# Minibinder design against a Deinococci MBL-fold metallo-hydrolase

The target was a protein of the MBL-fold metallo-hydrolase superfamily from Deinococci, possibly a single domain of it.

Target sequence: MLSIQALTVGPLQENCYLLTDTQTQKAVLVDPGDEAERIIAAVNGFSLTAVWLTHAHFDHVGALSAVHRHFPVPVYLHPDDRELFAHAAQSAAFFGLVLEQPDLEPTPLTHGQTLTLGEHEATCLFTPGHAPGHMAFYLPEHGFVLAGDALFQGSVGRTDLPGGDHAQLLASIRRELLTLPDETRVLPGHGPETTVGTERRANPFLR

Starting binder: RFIFKLYFENMSDEELESQAKNRQEYLRDLKEVIASGKSSERFRRKAEDLEEFLKYAEEILKERKQ

Backbone model:
Amino acid sequence: MLSIQALTVGPLQENCYLLTDTQTQKAVLVDPGDEAERIIAAVNGFSLTAVWLTHAHFDHVGALSAVHRHFPVPVYLHPDDRELFAHAAQSAAFFGLVLEQPDLEPTPLTHGQTLTLGEHEATCLFTPGHAPGHMAFYLPEHGFVLAGDALFQGSVGRTDLPGGDHAQLLASIRRELLTLPDETRVLPGHGPETTVGTERRANPFLR
Amino acid sequence: RFIFKLYFENMSDEELESQAKNRQEYLRDLKEVIASGKSSERFRRKAEDLEEFLKYAEEILKERKQ
């Protein structure tokens, strides 16, 4: 059985997700953005096997250095976010925030790649536009997608930061997210959960 | 603002025009959302930020053509 816990962290209220396989006690973290001690405490009792990053904006990686020091597991990131990752601390400082720059080399992700969590599988969906290397993680047998900052309830990700592309983002959402079954839960990097069907019908940016 | 000016003065005309075009497309969609009655303070503030960027980009491009 797969379990999901959302941990909303930091001044930007980013959603970190802890995915656990109750049969194997294996776990994955998605976007450990802040409050590393809280995240580490939530992982204790499970065997962390990986960190999955939807993208490398600072509020999605801000706890990563401390988490990885405590649990030295592979960290997955699409290579088109290499520059964002390398400058995360500098980006945070530009916004008046402090984070420790991760000293690690992410394992590259590609579109269509399968990642595992115990006995469960996620499909990586390349969804650029909010960030150049943005990735969503789709678990079809469990009916949800970890959509990062591509798609929100009633909105879409901002595209006015370096590397953003509005037309690209909308195309990514339509190609990779709005083609999923209506009941698919959308677990976003910020704000409340929604569904693909709700956003296809009612999201004003997607008509 | 001062940060917009510093950030964009080192861009080529092509890069600046590309960044402006991207923000114009974002702003167009955002204005349609606001006009549809699905507005929020967050959307209105974002629209103001985009308009400010576009004004600075236009000024920089005009100065470079002199």

All structures and binding effects here are model predictions, and experiments might show something different.

## Trial 1: N to Q at position 22, E to K at position 25, K to A at position 46

The model suggested that these binder mutations left affinity far lower than in the starting design, which remained the running best. In the binder's second helix, N22 had hydrogen-bonded to the backbone of target T159, G164 and H166, while E25 only grazed the target. K46, in the third helix, had formed a salt bridge with target D160. The variant could not be placed reliably, so the lengthened amide and the missing positive charge were only suspects.

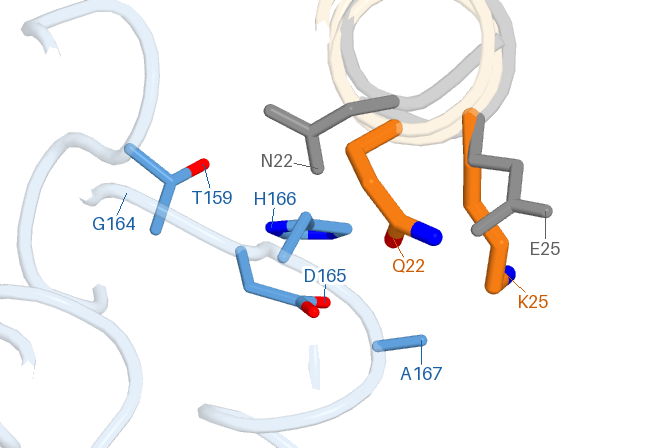
N to Q at position 22 and E to K at position 25 near target T159 and G164 to A167, with old side chains gray, new ones orange and target residues blue. Throughout, dashed lines are the polar contacts of just the one model drawn; the text counts only contacts that most of the models share.

## Trial 2: N to S at position 22, Y to E at position 26

The prediction for this variant was much weaker binding, with no dependable bound structure. Binder Y26, one helical turn beyond N22, had rested against target R158, D160 and H166. Glutamate removed that broad ring and introduced a negative charge near target D160, a plausible cost, though position 22 changed too.

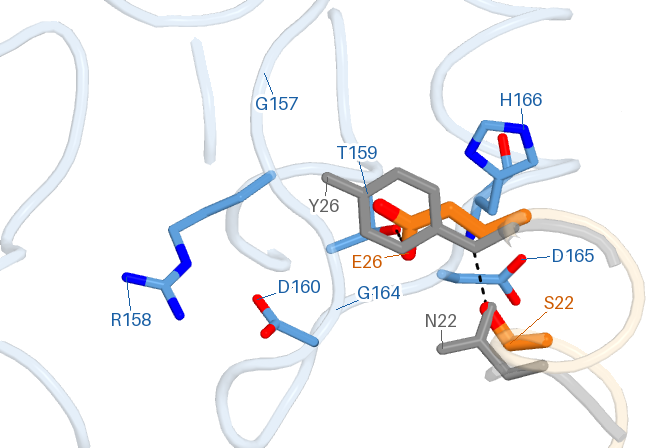
Y to E at position 26 and N to S at position 22, with target G157 to D160 and G164 to H166.

## Trial 3: N to S at position 22, F to Q at position 53

This variant was predicted to bind more avidly than the running best, and both mutations were carried forward. Binder S22 kept only the hydrogen bond to the backbone of target H166. In the third helix, F53 had made no lasting contact, whereas Q53 hydrogen-bonded to target D160, an amide being a natural partner for a carboxylate.

That bond may have outweighed the loss of packing by binder Y26 and K46 on target D160, and the approach of the like-charged binder D49. Neither mutation was isolated, but serine's acceptance here pointed to position 26 as the trouble in trial 2.

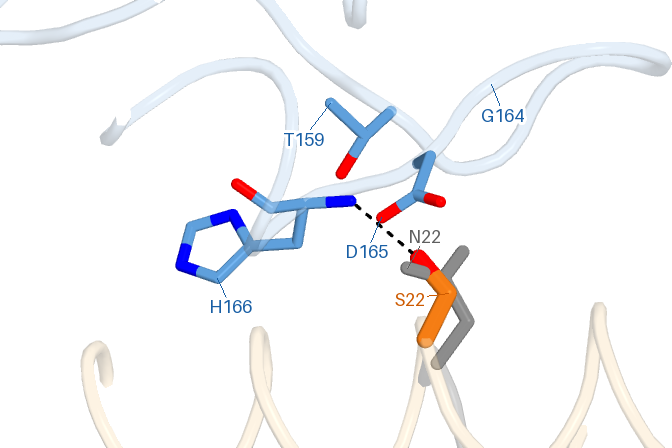
N to S at position 22, with target T159, G164, D165 and H166.

## Trial 4: D to Y at position 29, K to V at position 38, F to I at position 43

When assessed, this binder was predicted to fall far short of the running best. Binder D29 had hydrogen-bonded to target H166, the loop residue K38 had lain against target P204, and F43 had covered target S155 and F205. No trustworthy complex emerged, so the effects of adding a ring at 29 and shrinking the other two side chains could not be separated.

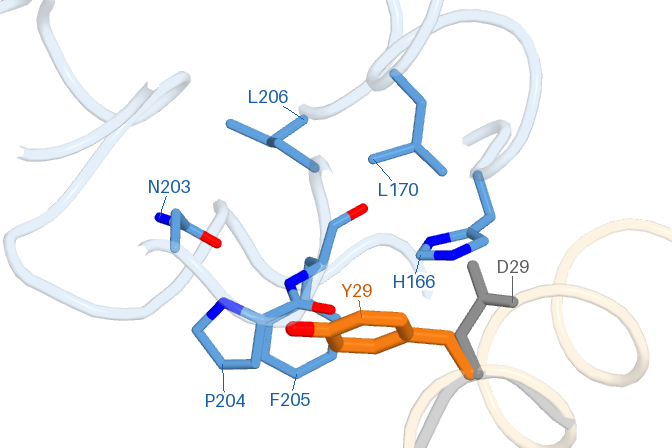
D to Y at position 29, laid onto the earlier design's pose, with target H166, L170 and N203 to L206.

## Trial 5: I to L at position 3, R to A at position 23, E to G at position 25

The model put affinity far lower than before. Binder L3 touched target F94 and F95 as isoleucine had. R23, however, had lain against target D160 and hydrogen-bonded to its backbone, and alanine could do neither. G25 removed a like charge near target D165, but glycine tends to destabilize helices. New contacts from binder M11 and Q19 to target residues 160 to 162 apparently did not compensate.

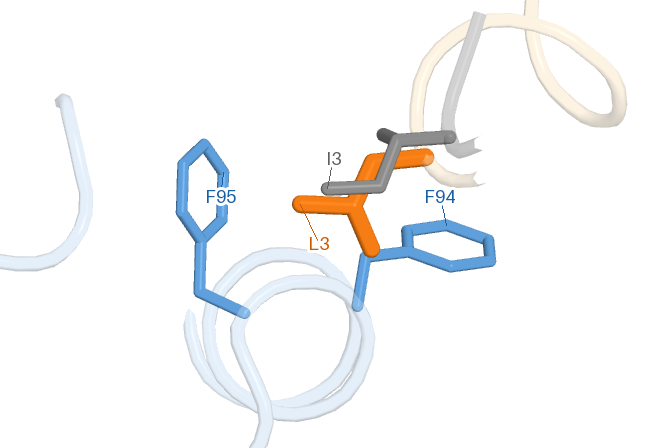
I to L at position 3, with target F94 and F95.

## Trial 6: R to I at position 23, E to Q at position 32, L to I at position 50

This variant came out as a weaker binder in the prediction. Binder I23 and I50 both still touched target D160, and position 32 stayed clear of the target. Isoleucine could not supply arginine's hydrogen bond, though, and binder K46 also lost its salt bridge to that aspartate. The result suggested that nonpolar contact was a poor substitute for polar partners there.

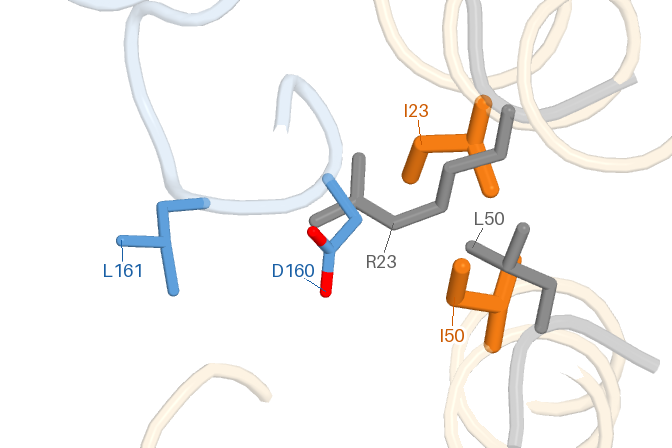
R to I at position 23 and L to I at position 50, with target D160 and L161.

## Trial 7: I to V at position 3, K to F at position 38

The variant was expected to bind far less avidly than the running best. The shorter binder V3 kept target F94 but no longer reached F95, while F38 sat against target P204 as lysine had. These modest contact changes did not explain so large a drop.

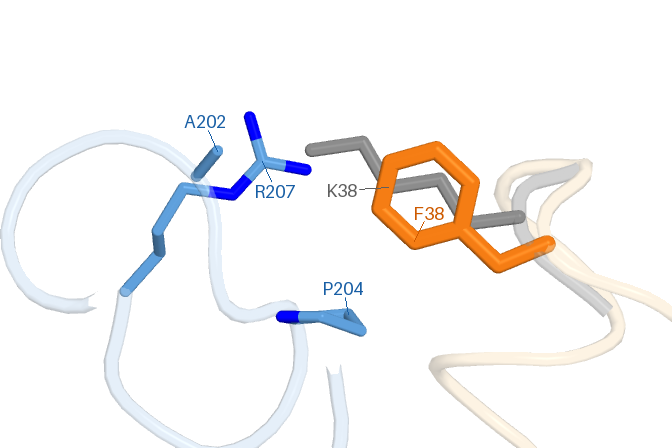
K to F at position 38, with target A202, P204 and R207.

## Trial 8: S to D at position 22, Y to M at position 26

In the computed assessment, this binder badly underperformed the running best and found no convincing position on the target. Binder S22 had bonded to the backbone of target H166, and aspartate there risked repelling target D165. Methionine at 26 lacked the flat ring that had lain against target R158 and H166. Either could have mattered.

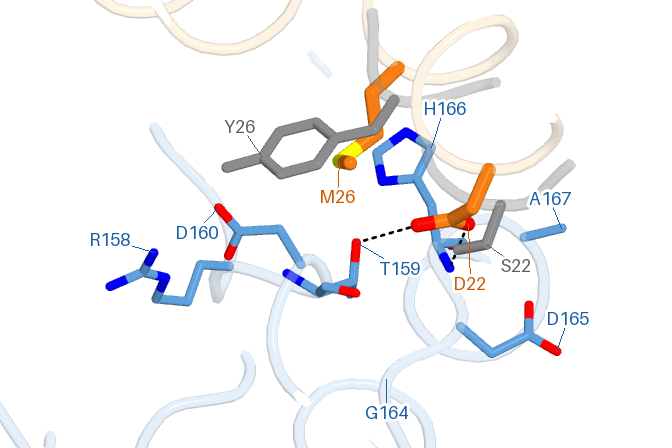
S to D at position 22 and Y to M at position 26, with target R158 to D160 and G164 to A167.

## Trial 9: F to N at position 4, Y to S at position 7, E to W at position 32

The model suggested a steep fall in affinity and gave no reliable complex. In the binder's first helix, F4 had touched target D160, and Y7 had touched target F94 and P162. Replacing both rings with small polar groups probably removed useful packing, although the bulky W32, at a position previously out of contact, could not be cleared of blame.

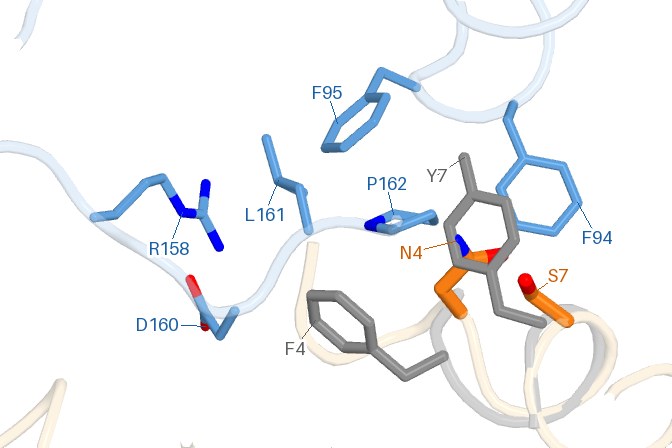
Y to S at position 7 and F to N at position 4, laid onto the earlier design's pose, with target F94, F95, R158 and D160 to P162.

## Trial 10: S to Y at position 22, Y to T at position 26, V to H at position 33

The forecast here was far poorer binding, and the binder's placement was uncertain. Tyrosine may have been too large for the spot binder S22 occupied beside the target backbone, and threonine offered much less surface than Y26. Histidine also replaced binder V33, a nonpolar partner for target P204 and F205.

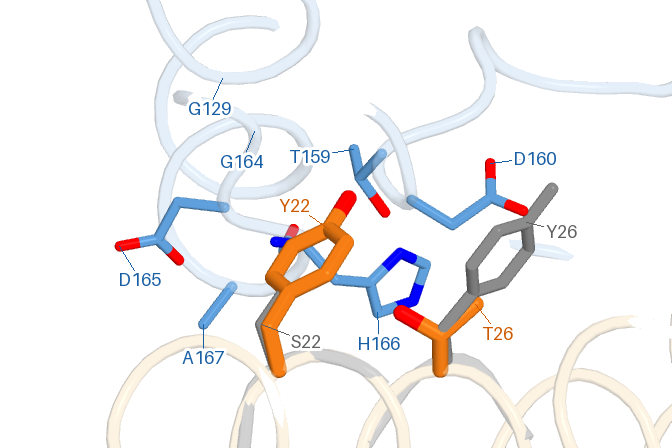
S to Y at position 22 and Y to T at position 26, laid onto the earlier design's pose, with target T159, D160 and G164 to A167.

## Trial 11: S to A at position 22, Y to E at position 26

This variant was expected to bind much less avidly than the running best. Alanine lacked the hydroxyl with which binder S22 could bond to target H166, and glutamate again displaced the ring at 26. As in trial 2, no credible bound arrangement emerged, even with binder Q53 now present.

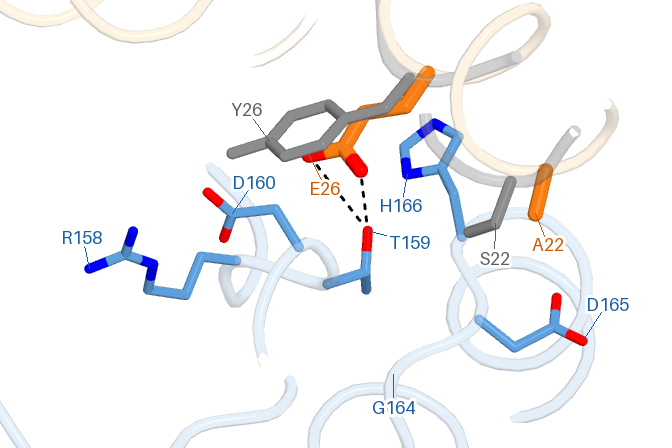
Y to E at position 26 and S to A at position 22, with target R158 to D160 and G164 to H166.

## Trial 12: F to H at position 4, Y to F at position 7, S to K at position 22

This binder was predicted to trail the running best by a wide margin. Binder K22 formed a salt bridge with target D165 but gave up the bond to the backbone of target H166. Binder H4 lost hold of target D160, and F7 kept target P162 but not F94. The attractive new charge pair did not rescue the combination.

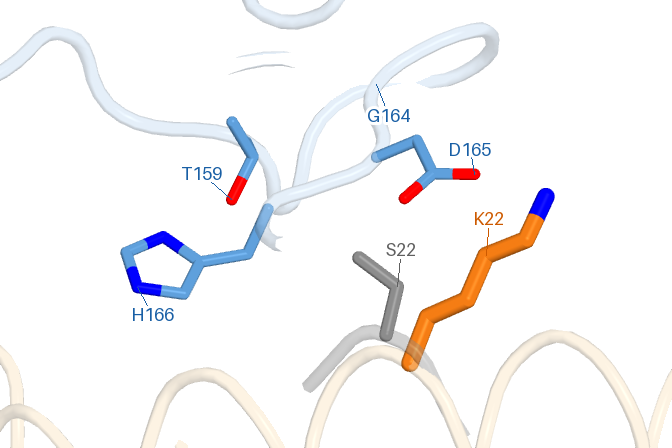
S to K at position 22, with target T159, G164, D165 and H166.

## Trial 13: Y to I at position 26, L to Y at position 30, F to S at position 43

According to the model, these mutations left affinity far lower. Binder I26 touched target T159, D160 and H166 but not R158, and binder S22 lost its hydrogen bond. Binder Y30 still met target F205, as leucine had, while S43 left target S155 and only brushed F205. Uncovering that hydrophobic ring was one likely cost.

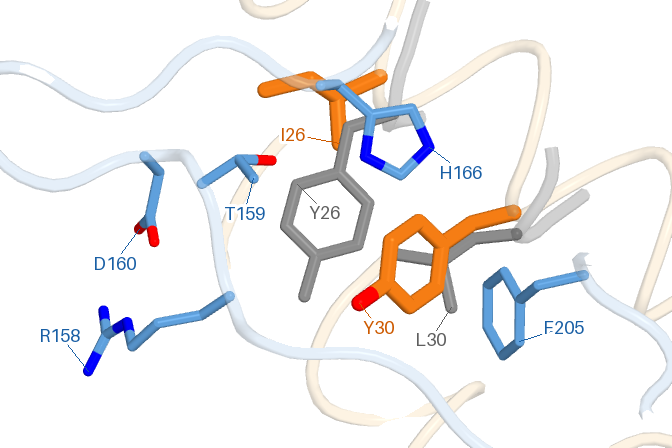
Y to I at position 26 and L to Y at position 30, with target R158 to D160, H166 and F205.

## Trial 14: D to E at position 29, E to I at position 32

The variant was computed to bind far worse. Binder E29 kept aspartate's charge but lost the hydrogen bond to target H166, only skimming that residue and target F205. Position 32 made no lasting contact before or after. The bond probably depended on side-chain length, although an indirect effect of I32 remained possible.

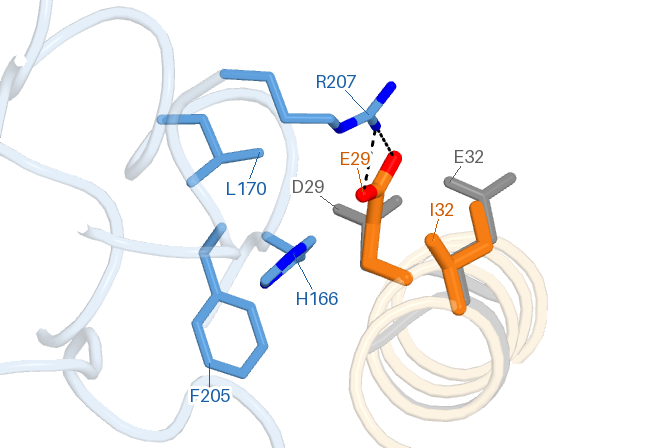
D to E at position 29 and E to I at position 32, with target H166, L170, F205 and R207.

## Trial 15: Q to L at position 19, E to A at position 32, R to K at position 42

Much less avid binding than the running best was expected of this variant. Binder Q19, in the second helix, had hydrogen-bonded to the backbone of target G164, which leucine's side chain could not do. Binder A32 stayed away from the target, K42 lost arginine's faint touch on target S155, and neighboring F43 left that serine too. New bonds from binder R23 to the backbone of target T159 and L161 seemed not to offset these losses.

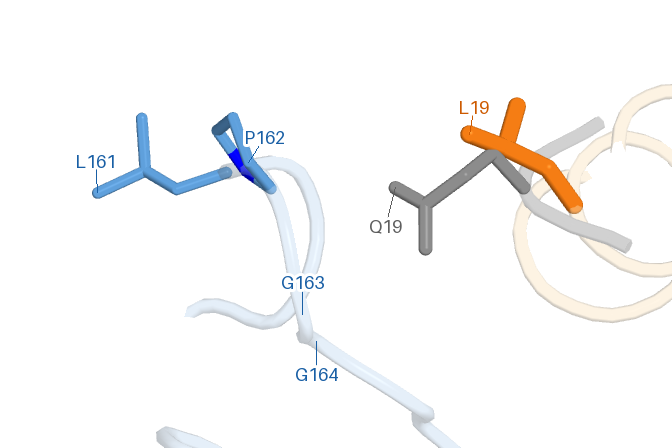
Q to L at position 19, with target L161 to G164.

## Trial 16: I to P at position 3, Y to F at position 7, K to H at position 38

On assessment, this binder was predicted to outperform the running best, and all three mutations were carried forward. Binder P3 kept target F94 but not F95, F7 kept target P162 but not F94, and H38 preserved the contact with target P204.

The gain in contacts came from the unchanged binder F2, which now settled against target F94, L161 and P162. Proline restricts the backbone and may have steered that ring onto this hydrophobic patch. No variant isolated it, however, and the same mutation at position 7 had been part of the loss in trial 12.

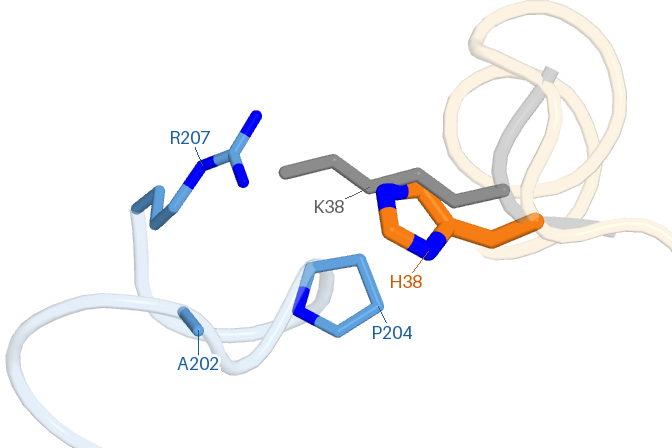
K to H at position 38, with target A202, P204 and R207.

## Trial 17: F to I at position 4, F to Y at position 7, R to K at position 23

The model suggested lower affinity than for the new running best. Binder Y7 still touched target P162, but I4 lost target D160. Binder K23 kept the bond to that residue's backbone without arginine's packing, and binder F2 slipped off target L161. The reduced packing may have outweighed new hydrogen bonds from binder R1 and Q19 to the target backbone.

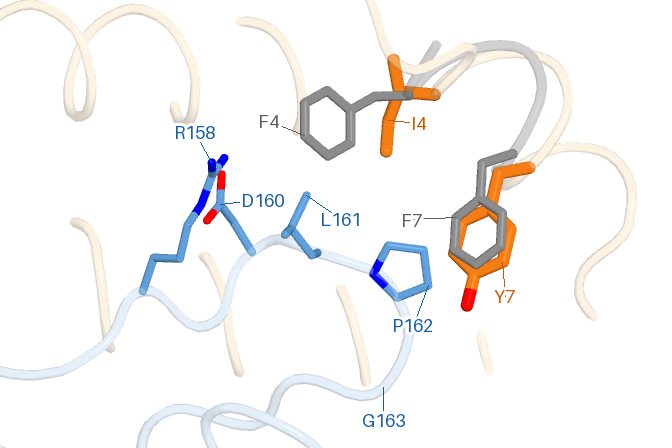
F to Y at position 7 and F to I at position 4, with target R158 and D160 to G163.

## Trial 18: Y to E at position 26, R to K at position 42

The prediction for this variant was weaker binding. This time binder E26 could be placed, hydrogen-bonding to target T159 and touching H166, but it did not reproduce tyrosine's packing on target R158. As in trial 15, lysine at 42 came with the loss of binder F43's contact with target S155. Either loss could have contributed.

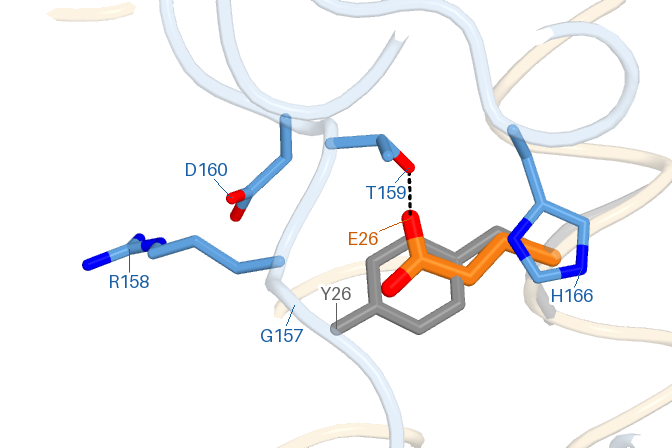
Y to E at position 26, with target G157 to D160 and H166.

## The overall best design

The design from trial 16 was the best overall, with a confidently modelled interface and better predicted binding than the start. It carried S22 and Q53 from trial 3, together with P3, F7 and H38.

Final binder: RFPFKLFFENMSDEELESQAKSRQEYLRDLKEVIASGHSSERFRRKAEDLEEQLKYAEEILKERKQ

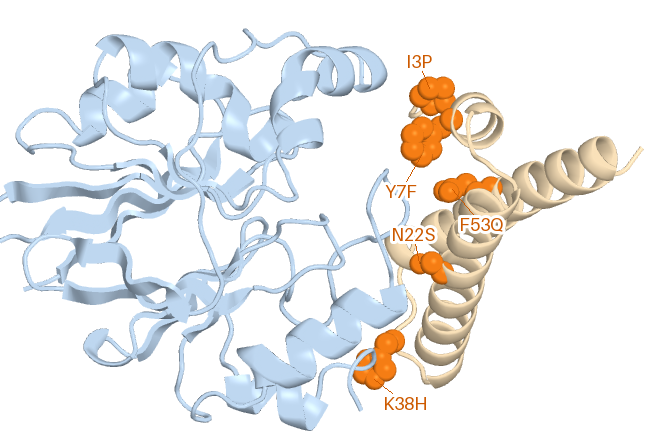
The whole final complex, with the target pale blue, the binder pale orange and side chains that differ from the start as orange spheres.

## What this target wants from a binder

The predictions favored surrounding target D160 with both polar partners and packing: binder R23 bonding to its backbone, K46 forming a salt bridge, Q53 adding a hydrogen bond, and F4 and L50 lying against it. At target H166, they favored a small hydrogen-bonding residue at binder position 22, aspartate at 29, and tyrosine at 26, which also reached target R158.

Two hydrophobic patches completed the modelled interface. Binder F2, P3 and F7 covered the one formed by target F94, F95, L161 and P162. Binder L30, V33, H38 and F43 covered target P204 and F205.

Every variant that replaced binder F4, R23, Y26, D29 or F43 was predicted to bind worse, as was every variant with a long, bulky or charged residue at 22. Mutations always came in groups, so these were patterns rather than individual verdicts. The predictions favored keeping those rings and short polar groups, and even conservative swaps, such as D to E at position 29, warranted caution.